# Side-chain replacements in a minibinder against an RNA 2',3'-cyclic phosphodiesterase

The starting design was a 75-residue, three-helix minibinder modelled against an RNA 2',3'-cyclic phosphodiesterase from an unclassified Thalassotalea. All structures and binding changes here were predicted by computation, and none was confirmed by measurement.

Target sequence: MHRCFFGLNPNTVDKNIIAGWRGKCLPENNKNVAVNNFHITLAFLGNINSSQIKQLIDSANDIKLDSGLINIHLNQLGFWAKPKVLFLATTKQSKALVKLANSCMQVAVNADIKVAEHKPYVAHLTLARKVKYLPILDSAIDNTVNFQLEFQQFCLFESLSTPNGVKYRVIKSWPLHPIS

Starting binder: MENMTEDELYDKAMEILAEVDRLYEENPGGKTEEELAPLYYMLADALMGGKEEYIDIIEEARELLAEAKEEIRRQ

A model of the two together, with the target as the first chain:
Amino acid sequence: MHRCFFGLNPNTVDKNIIAGWRGKCLPENNKNVAVNNFHITLAFLGNINSSQIKQLIDSANDIKLDSGLINIHLNQLGFWAKPKVLFLATTKQSKALVKLANSCMQVAVNADIKVAEHKPYVAHLTLARKVKYLPILDSAIDNTVNFQLEFQQFCLFESLSTPNGVKYRVIKSWPLHPIS
Amino acid sequence: MENMTEDELYDKAMEILAEVDRLYEENPGGKTEEELAPLYYMLADALMGGKEEYIDIIEEARELLAEAKEEIRRQ
């Protein structure tokens, strides 16, 4: 069994920029998400077997990529008080992003994987857990949330337990092409 | 925290996700959808994390789920 999800993987430069902002603007001692694990989930798949992985890959190869590259403007600091989770979000989800997320969910449904297909897609990048309250940002420094991410591919990830914590491995990626 | 294995914690978290999905199906477009949608994505994302993340999210999700069930009952 493999613990999997479809997702968008920010490049190393963008991951480091986001991590730099987090270190500069937010209090320490939260349970910070490892910088290498920063991602934006498209569809959660759960524990699946190798046959289901093969079927997902074959079906995802058929996803029509007529929406071009995916751009996400992470421009909000968000907080979900009950789960105590701090995240980055966008005020506007593009049609291309929502269509891609829905296509990933449909591929999962077609493989008999349970997903919340009736639920509106909410794009976010988790920064930290065990956060007690929404932090008050230091007005003496530039604390603007303004990360323009561009994605040239979407990925099937596997979550691996390691002695140093969880690491995400790309099983397969699919290029997103500019509209011709 | 508890003496549960990572697999047992995973199974418990998946039970909560299934219950969230059932509540959406029973109450489409209701208040529970607005309150549970962000938690669904955080539960799903936490299931990609380690044992400590399961424990944290399971505890908070149980409280939210109980509130959602009570809200539905009042309808």

The binder's second helix lay across the target's strands, setting Tyr41 against target His124, Met42 against target Trp80 and Val85, and Met48 against target Phe5, Phe44 and Tyr168. The first helix reached target Arg3 and Phe44, while acidic residues on the third paired with target Lys82, Lys84, Arg129 and Lys130. This design served as the first lead.

## Y41L, M42Q and E52Q

Grafting Y41L, M42Q and E52Q onto the current lead greatly loosened its predicted grip. No reliable pose emerged. Binder Tyr41 had hydrogen-bonded to the backbone of target Pro120, which leucine's side chain cannot do. The glutamines made position 42 more polar and removed the charge that paired with target Lys130. Any of these changes could have mattered.

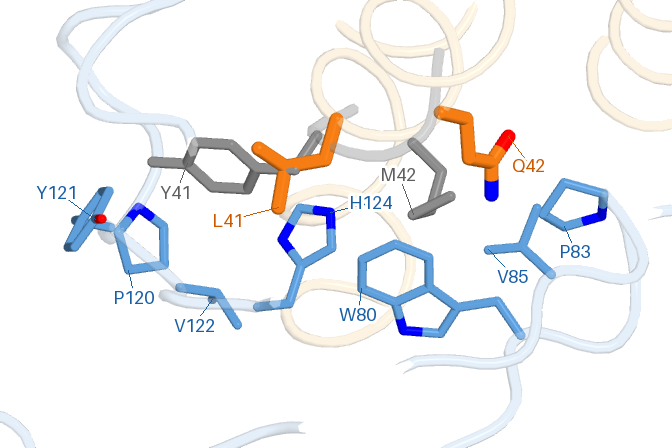
Y41L and M42Q near target Trp80, Val85, Pro120 and His124, with old side chains gray, new ones orange and target residues blue. Only one of the repeated predictions is pictured each time, with dashes for its possible hydrogen bonds; the discussion ignores those that don't recur across predictions.

## P38Y, M42R and M48A

Per the model, binding moved downward after P38Y, M42R and M48A. Binder Pro38 and Met42 had both touched target Trp80, and Met48 had reached target Phe5. With the variant's placement uncertain, its contacts could not explain the loss.

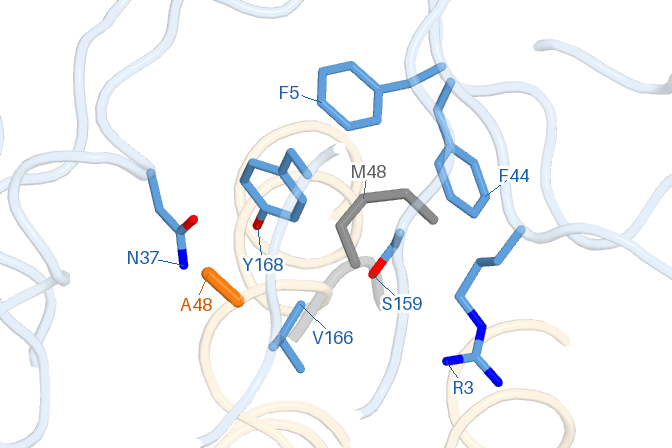
M48A laid onto the earlier design's pose, near target Phe5, Phe44 and Tyr168.

## M42R

The predicted outcome of M42R alone was a large loss of binding, again without a dependable pose. Methionine had rested against target Trp80 and Val85. A positive charge probably suits that nonpolar patch poorly, especially with target Arg129 nearby.

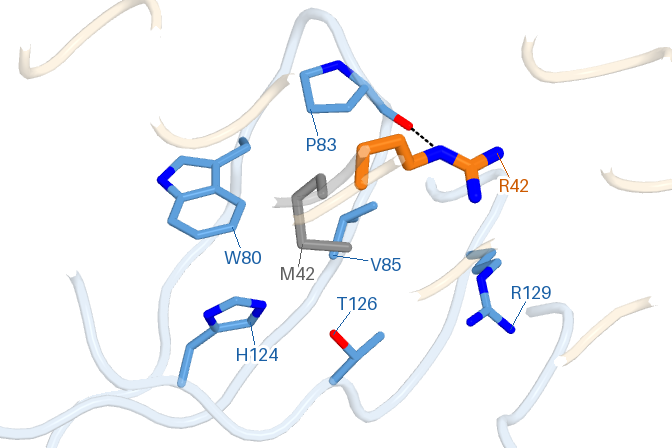
M42R near target Trp80, Val85 and Arg129.

## M48A

The M48A variant outperformed the current lead in predicted binding. Alanine gave up contact with target Phe44 and Tyr168 but kept target Phe5 and the backbone hydrogen bond to target Ser159. Elsewhere, binder Tyr24 gained a hydrogen bond to the backbone of target Lys119. Methionine may have been an awkward fit despite its wider reach. M48A was carried forward.

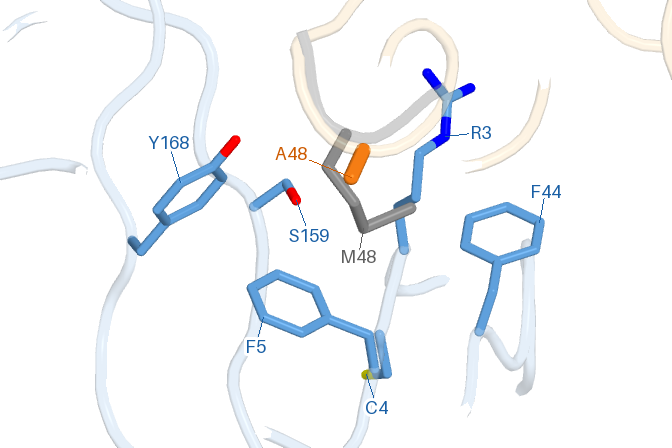
M48A near target Phe5, Phe44, Ser159 and Tyr168.

## Y40R, M42Y and A48E

Y40R, M42Y and A48E together were predicted to enhance affinity greatly over the current lead. Binder Glu48 reached target Phe44 as well as Phe5 and added hydrogen bonds to target His39 and Thr41, so this aromatic site also offered polar partners for a carboxylate.

Binder Tyr42 covered target Pro83 and Val85, where methionine in the lead had touched only Pro83. At position 40, arginine hydrogen-bonded to the backbone of target Val115, whereas tyrosine had used that of Ala116. All three replacements were kept, though their shares of the gain could not be separated.

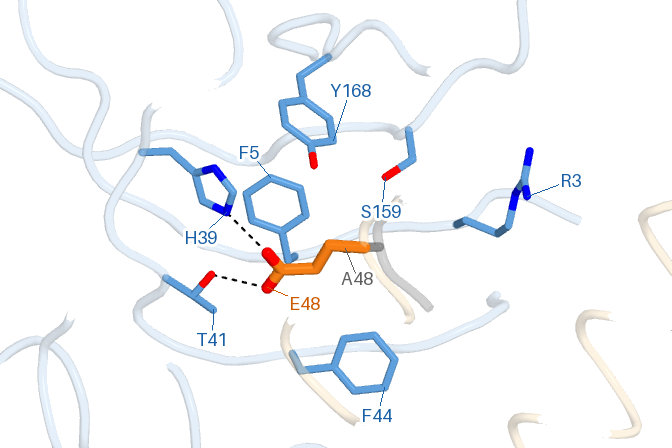
A48E near target Phe5, His39, Thr41 and Phe44.

## E6Q, E48W and E53Y

The E6Q, E48W and E53Y form was modelled to grip far less tightly, and it could not be placed reliably. Binder Glu6 had formed a salt bridge with target Arg3, and Glu53 with target Lys31 and Arg129. Both charges disappeared, while a bulky indole replaced the carboxylate beside target His39 and Thr41. Lost charge pairing and crowding were both plausible causes.

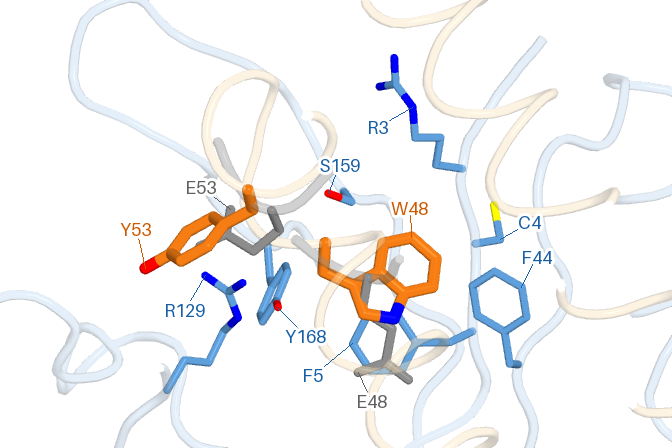
E48W and E53Y near target Phe5, Phe44 and Arg129.

## L17I, Y24F and E25S

Grafting L17I, Y24F and E25S onto the current lead sharply loosened its computed grip. On the first helix, Leu17 had touched target Phe44 and Val115, Tyr24 had met target His118, and Glu25 had paired with target Lys114. None of the new residues held a lasting contact, and the binder shifted. Even a swap as mild as leucine to isoleucine moves a branch point and may spoil a fit.

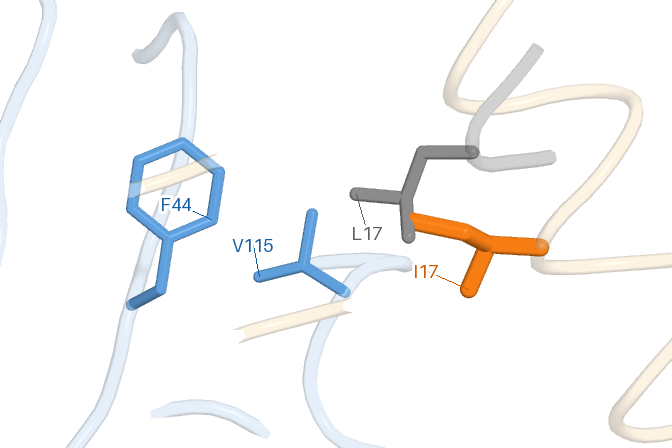
L17I near target Phe44 and Val115.

## R40Y, Y42M and D45H

Modelled binding moved steeply downward after R40Y, Y42M and D45H. Binder Asp45 had hydrogen-bonded to target His124 and Thr126 and formed a salt bridge with target Arg129. Histidine merely leaned against the latter two, suggesting that the carboxylate was useful. The reversions at 40 and 42 also lost the hydrogen bond to target Val115 and the contact with target Val85, and the pose shifted.

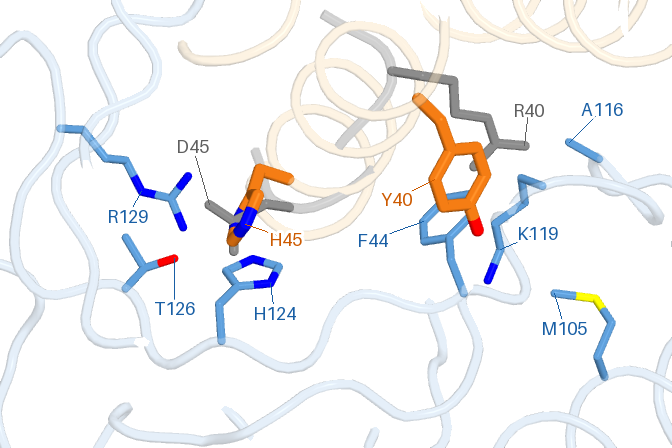
D45H and R40Y near target Ala116, Lys119, His124, Thr126 and Arg129.

## D21M, E35P and E48R

The computed outcome of D21M, E35P and E48R was a large loss of binding. Binder Arg48 still hydrogen-bonded to target His39 and Thr41, so keeping those bonds was not enough. Pro35 lost glutamate's salt bridge to target Lys82, and Met21 found no stable partner where aspartate had grazed target Val115. Binder Met14 and Leu17 also left target Phe44, perhaps because the longer arginine or the proline disturbed the helices' seating.

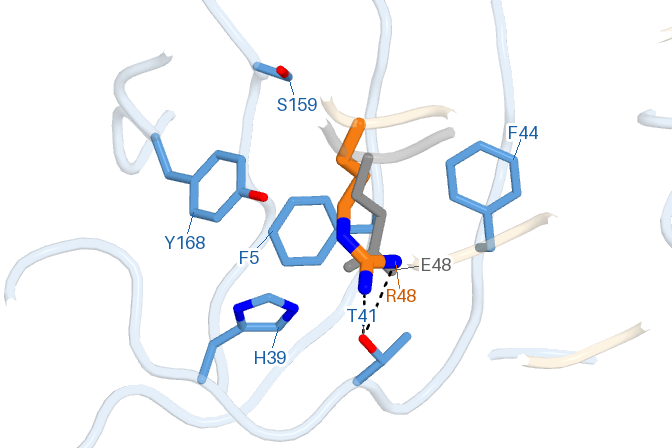
E48R near target Phe5, His39, Thr41 and Phe44.

## Y42H, E53Q and L64V

The Y42H, E53Q and L64V variant fell far short of the current lead in predicted binding. Binder His42 gained a hydrogen bond to target Trp80 but lost target Val85. Neutral Gln53 gave up the salt bridges to target Lys31 and Arg129, and the shorter Val64 kept target Lys82 but no longer reached Pro83. The new hydrogen bond apparently could not offset the lost packing and charge pairing.

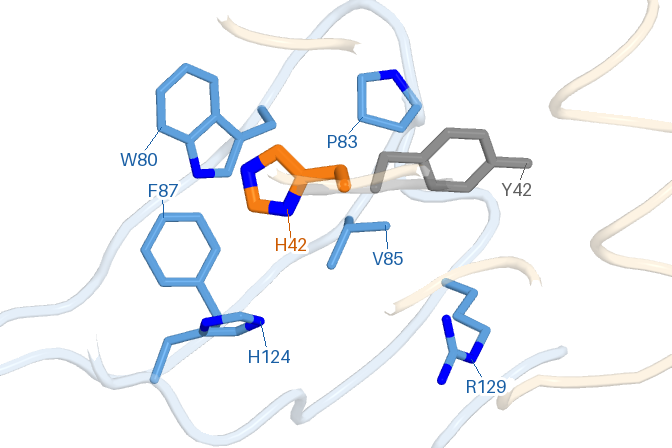
Y42H near target Trp80, Pro83 and Val85.

## M14E

M14E, compared with the current lead, was predicted to reduce affinity. Binder Met14 had lain against target Phe44, whereas glutamate made no persistent contact. Binder Leu17 and Arg40 also lost touch with target Val115. Removing nonpolar cover from the phenylalanine was a likely cost.

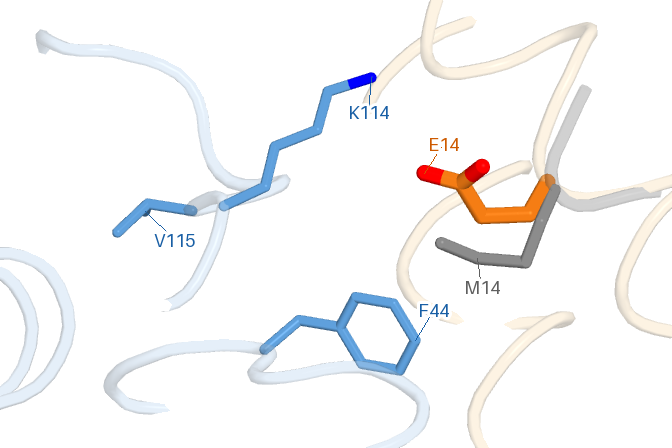
M14E near target Phe44, Lys114 and Val115.

## R40F, Y42R and D56E

The R40F, Y42R and D56E form gripped far less tightly in the model, with no trustworthy pose. Phenylalanine could not supply arginine's side-chain hydrogen bonding near target Val115, and Glu56 lengthened an acid that had paired with target Lys130. Arginine at 42, by target Pro83 and Val85, was a natural suspect, having already fared badly alone.

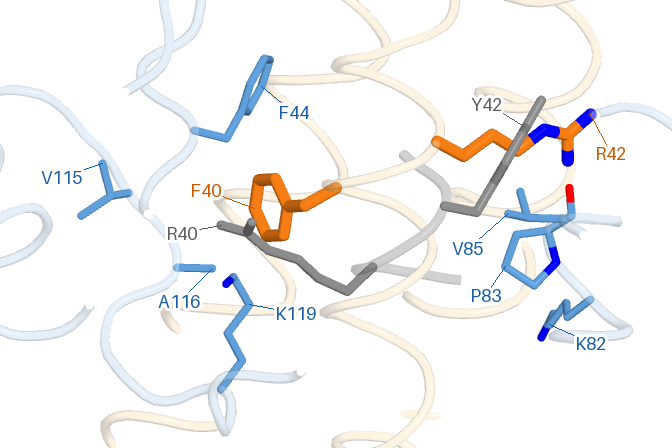
Y42R and R40F near target Pro83, Val85 and Val115.

## M14E, A37I and E53D

Grafting M14E, A37I and E53D onto the current lead improved its predicted grip. Binder Ile37 reached target Pro120, where alanine had made no consistent contact, and Tyr41 gained contact with target His124 and a hydrogen bond to the backbone of Val122. The shorter Asp53 kept its salt bridges to target Lys31 and Arg129.

Binder Glu14 left target Phe44 and only brushed Gly46 and Asn47. Since M14E alone had been unfavorable, the gain probably came from one or both of its companions. All three were carried forward.

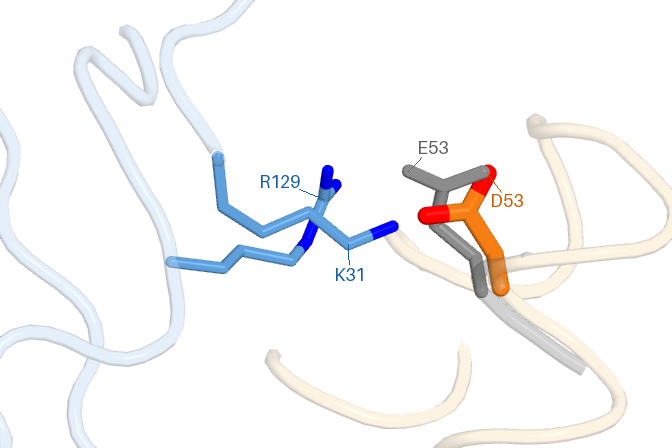
E53D near target Lys31 and Arg129.

## D7E, K51Y and I57V

Per the model, D7E, K51Y and I57V moved binding downward. Binder Asp7 had formed a salt bridge with target Arg3, but the longer glutamate only skimmed it, suggesting that reach mattered as well as charge. Tyr51 gained a contact with target Arg129 that lysine had lacked, while position 57 stayed out of steady contact. Binder Tyr10 and Arg40 lost their hydrogen bonds to the target backbone.

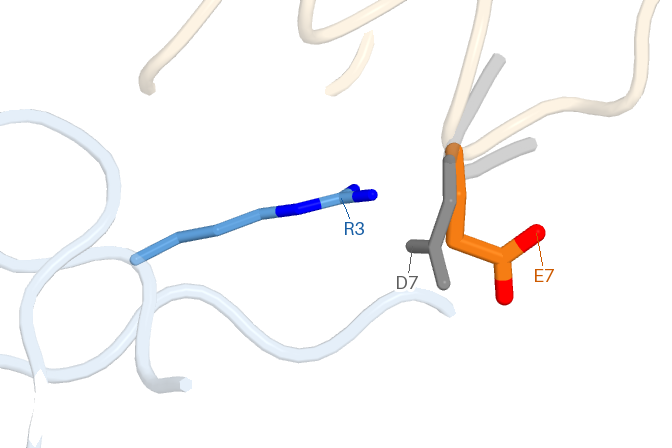
D7E near target Arg3.

## Y24S, Y54E and E67Y

The predicted outcome of Y24S, Y54E and E67Y was a large loss of binding. Binder Tyr54 had both lain along target Arg3 and hydrogen-bonded to it. Glutamate made a salt bridge instead, but binder Asp7 lost its own, so the acids may have competed. Ser24 lost tyrosine's faint contact with target His118 and Pro120, while Tyr67 newly met target Lys82. These changes did not clearly explain so large a drop.

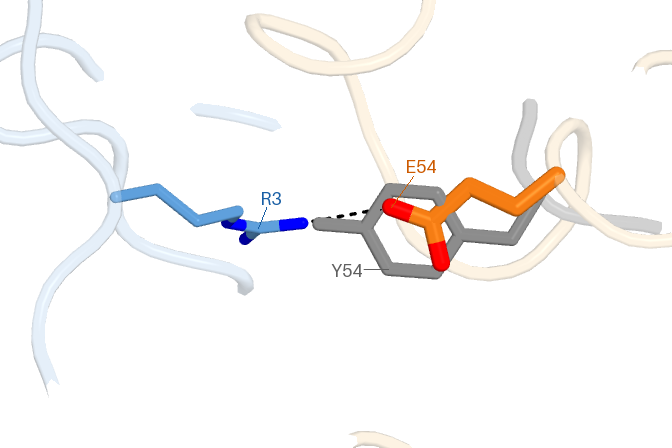
Y54E near target Arg3.

## The final design

The best design was the M14E, A37I and E53D variant, which also carried Y40R, M42Y and M48E relative to the start. It was predicted to bind far better than the starting design, with a confidently modelled interface.

Final binder: MENMTEDELYDKAEEILAEVDRLYEENPGGKTEEELIPLRYYLADALEGGKEDYIDIIEEARELLAEAKEEIRRQ

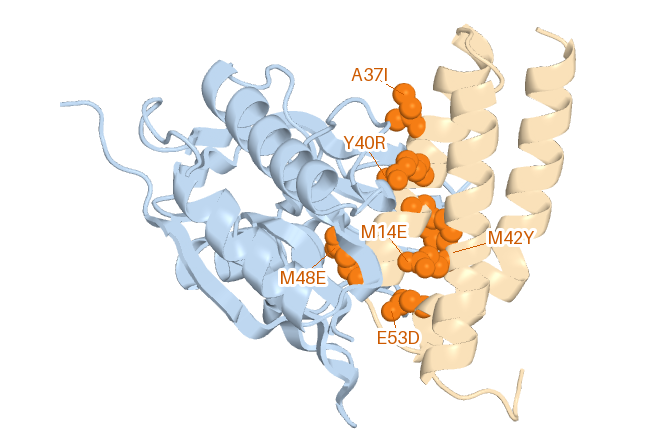
The final complex, with the target pale blue, the binder pale orange and side chains that differ from the start as orange spheres.

## What the target wants from a binder

The predictions favor an interface carried by the binder's second helix: Glu48 at target His39 and Thr41, Asp45 at target His124 and Thr126, Tyr41 along target Pro120 to His124, and Tyr42 over target Pro83 and Val85. Nonpolar Ile37 suits target Pro120, and Arg40 offers a hydrogen bond to the backbone of target Val115.

Around this core, they favor nonpolar cover for target Phe44, supplied by binder Leu17, Ala44 and Leu47. Basic target residues are best met by well-placed acids: binder Glu6 and Asp7 for Arg3, Glu35 for Lys82, and Asp53 and Asp56 for Lys31, Arg129 and Lys130. Binder Tyr10 and Tyr54 add aromatic packing against target Arg3.

The clearest thing to avoid is arginine at binder position 42. Tryptophan or arginine at 48, removal of the paired acids and an extra acid at 54 also accompanied predicted losses, though only in combinations, so those warnings are less certain.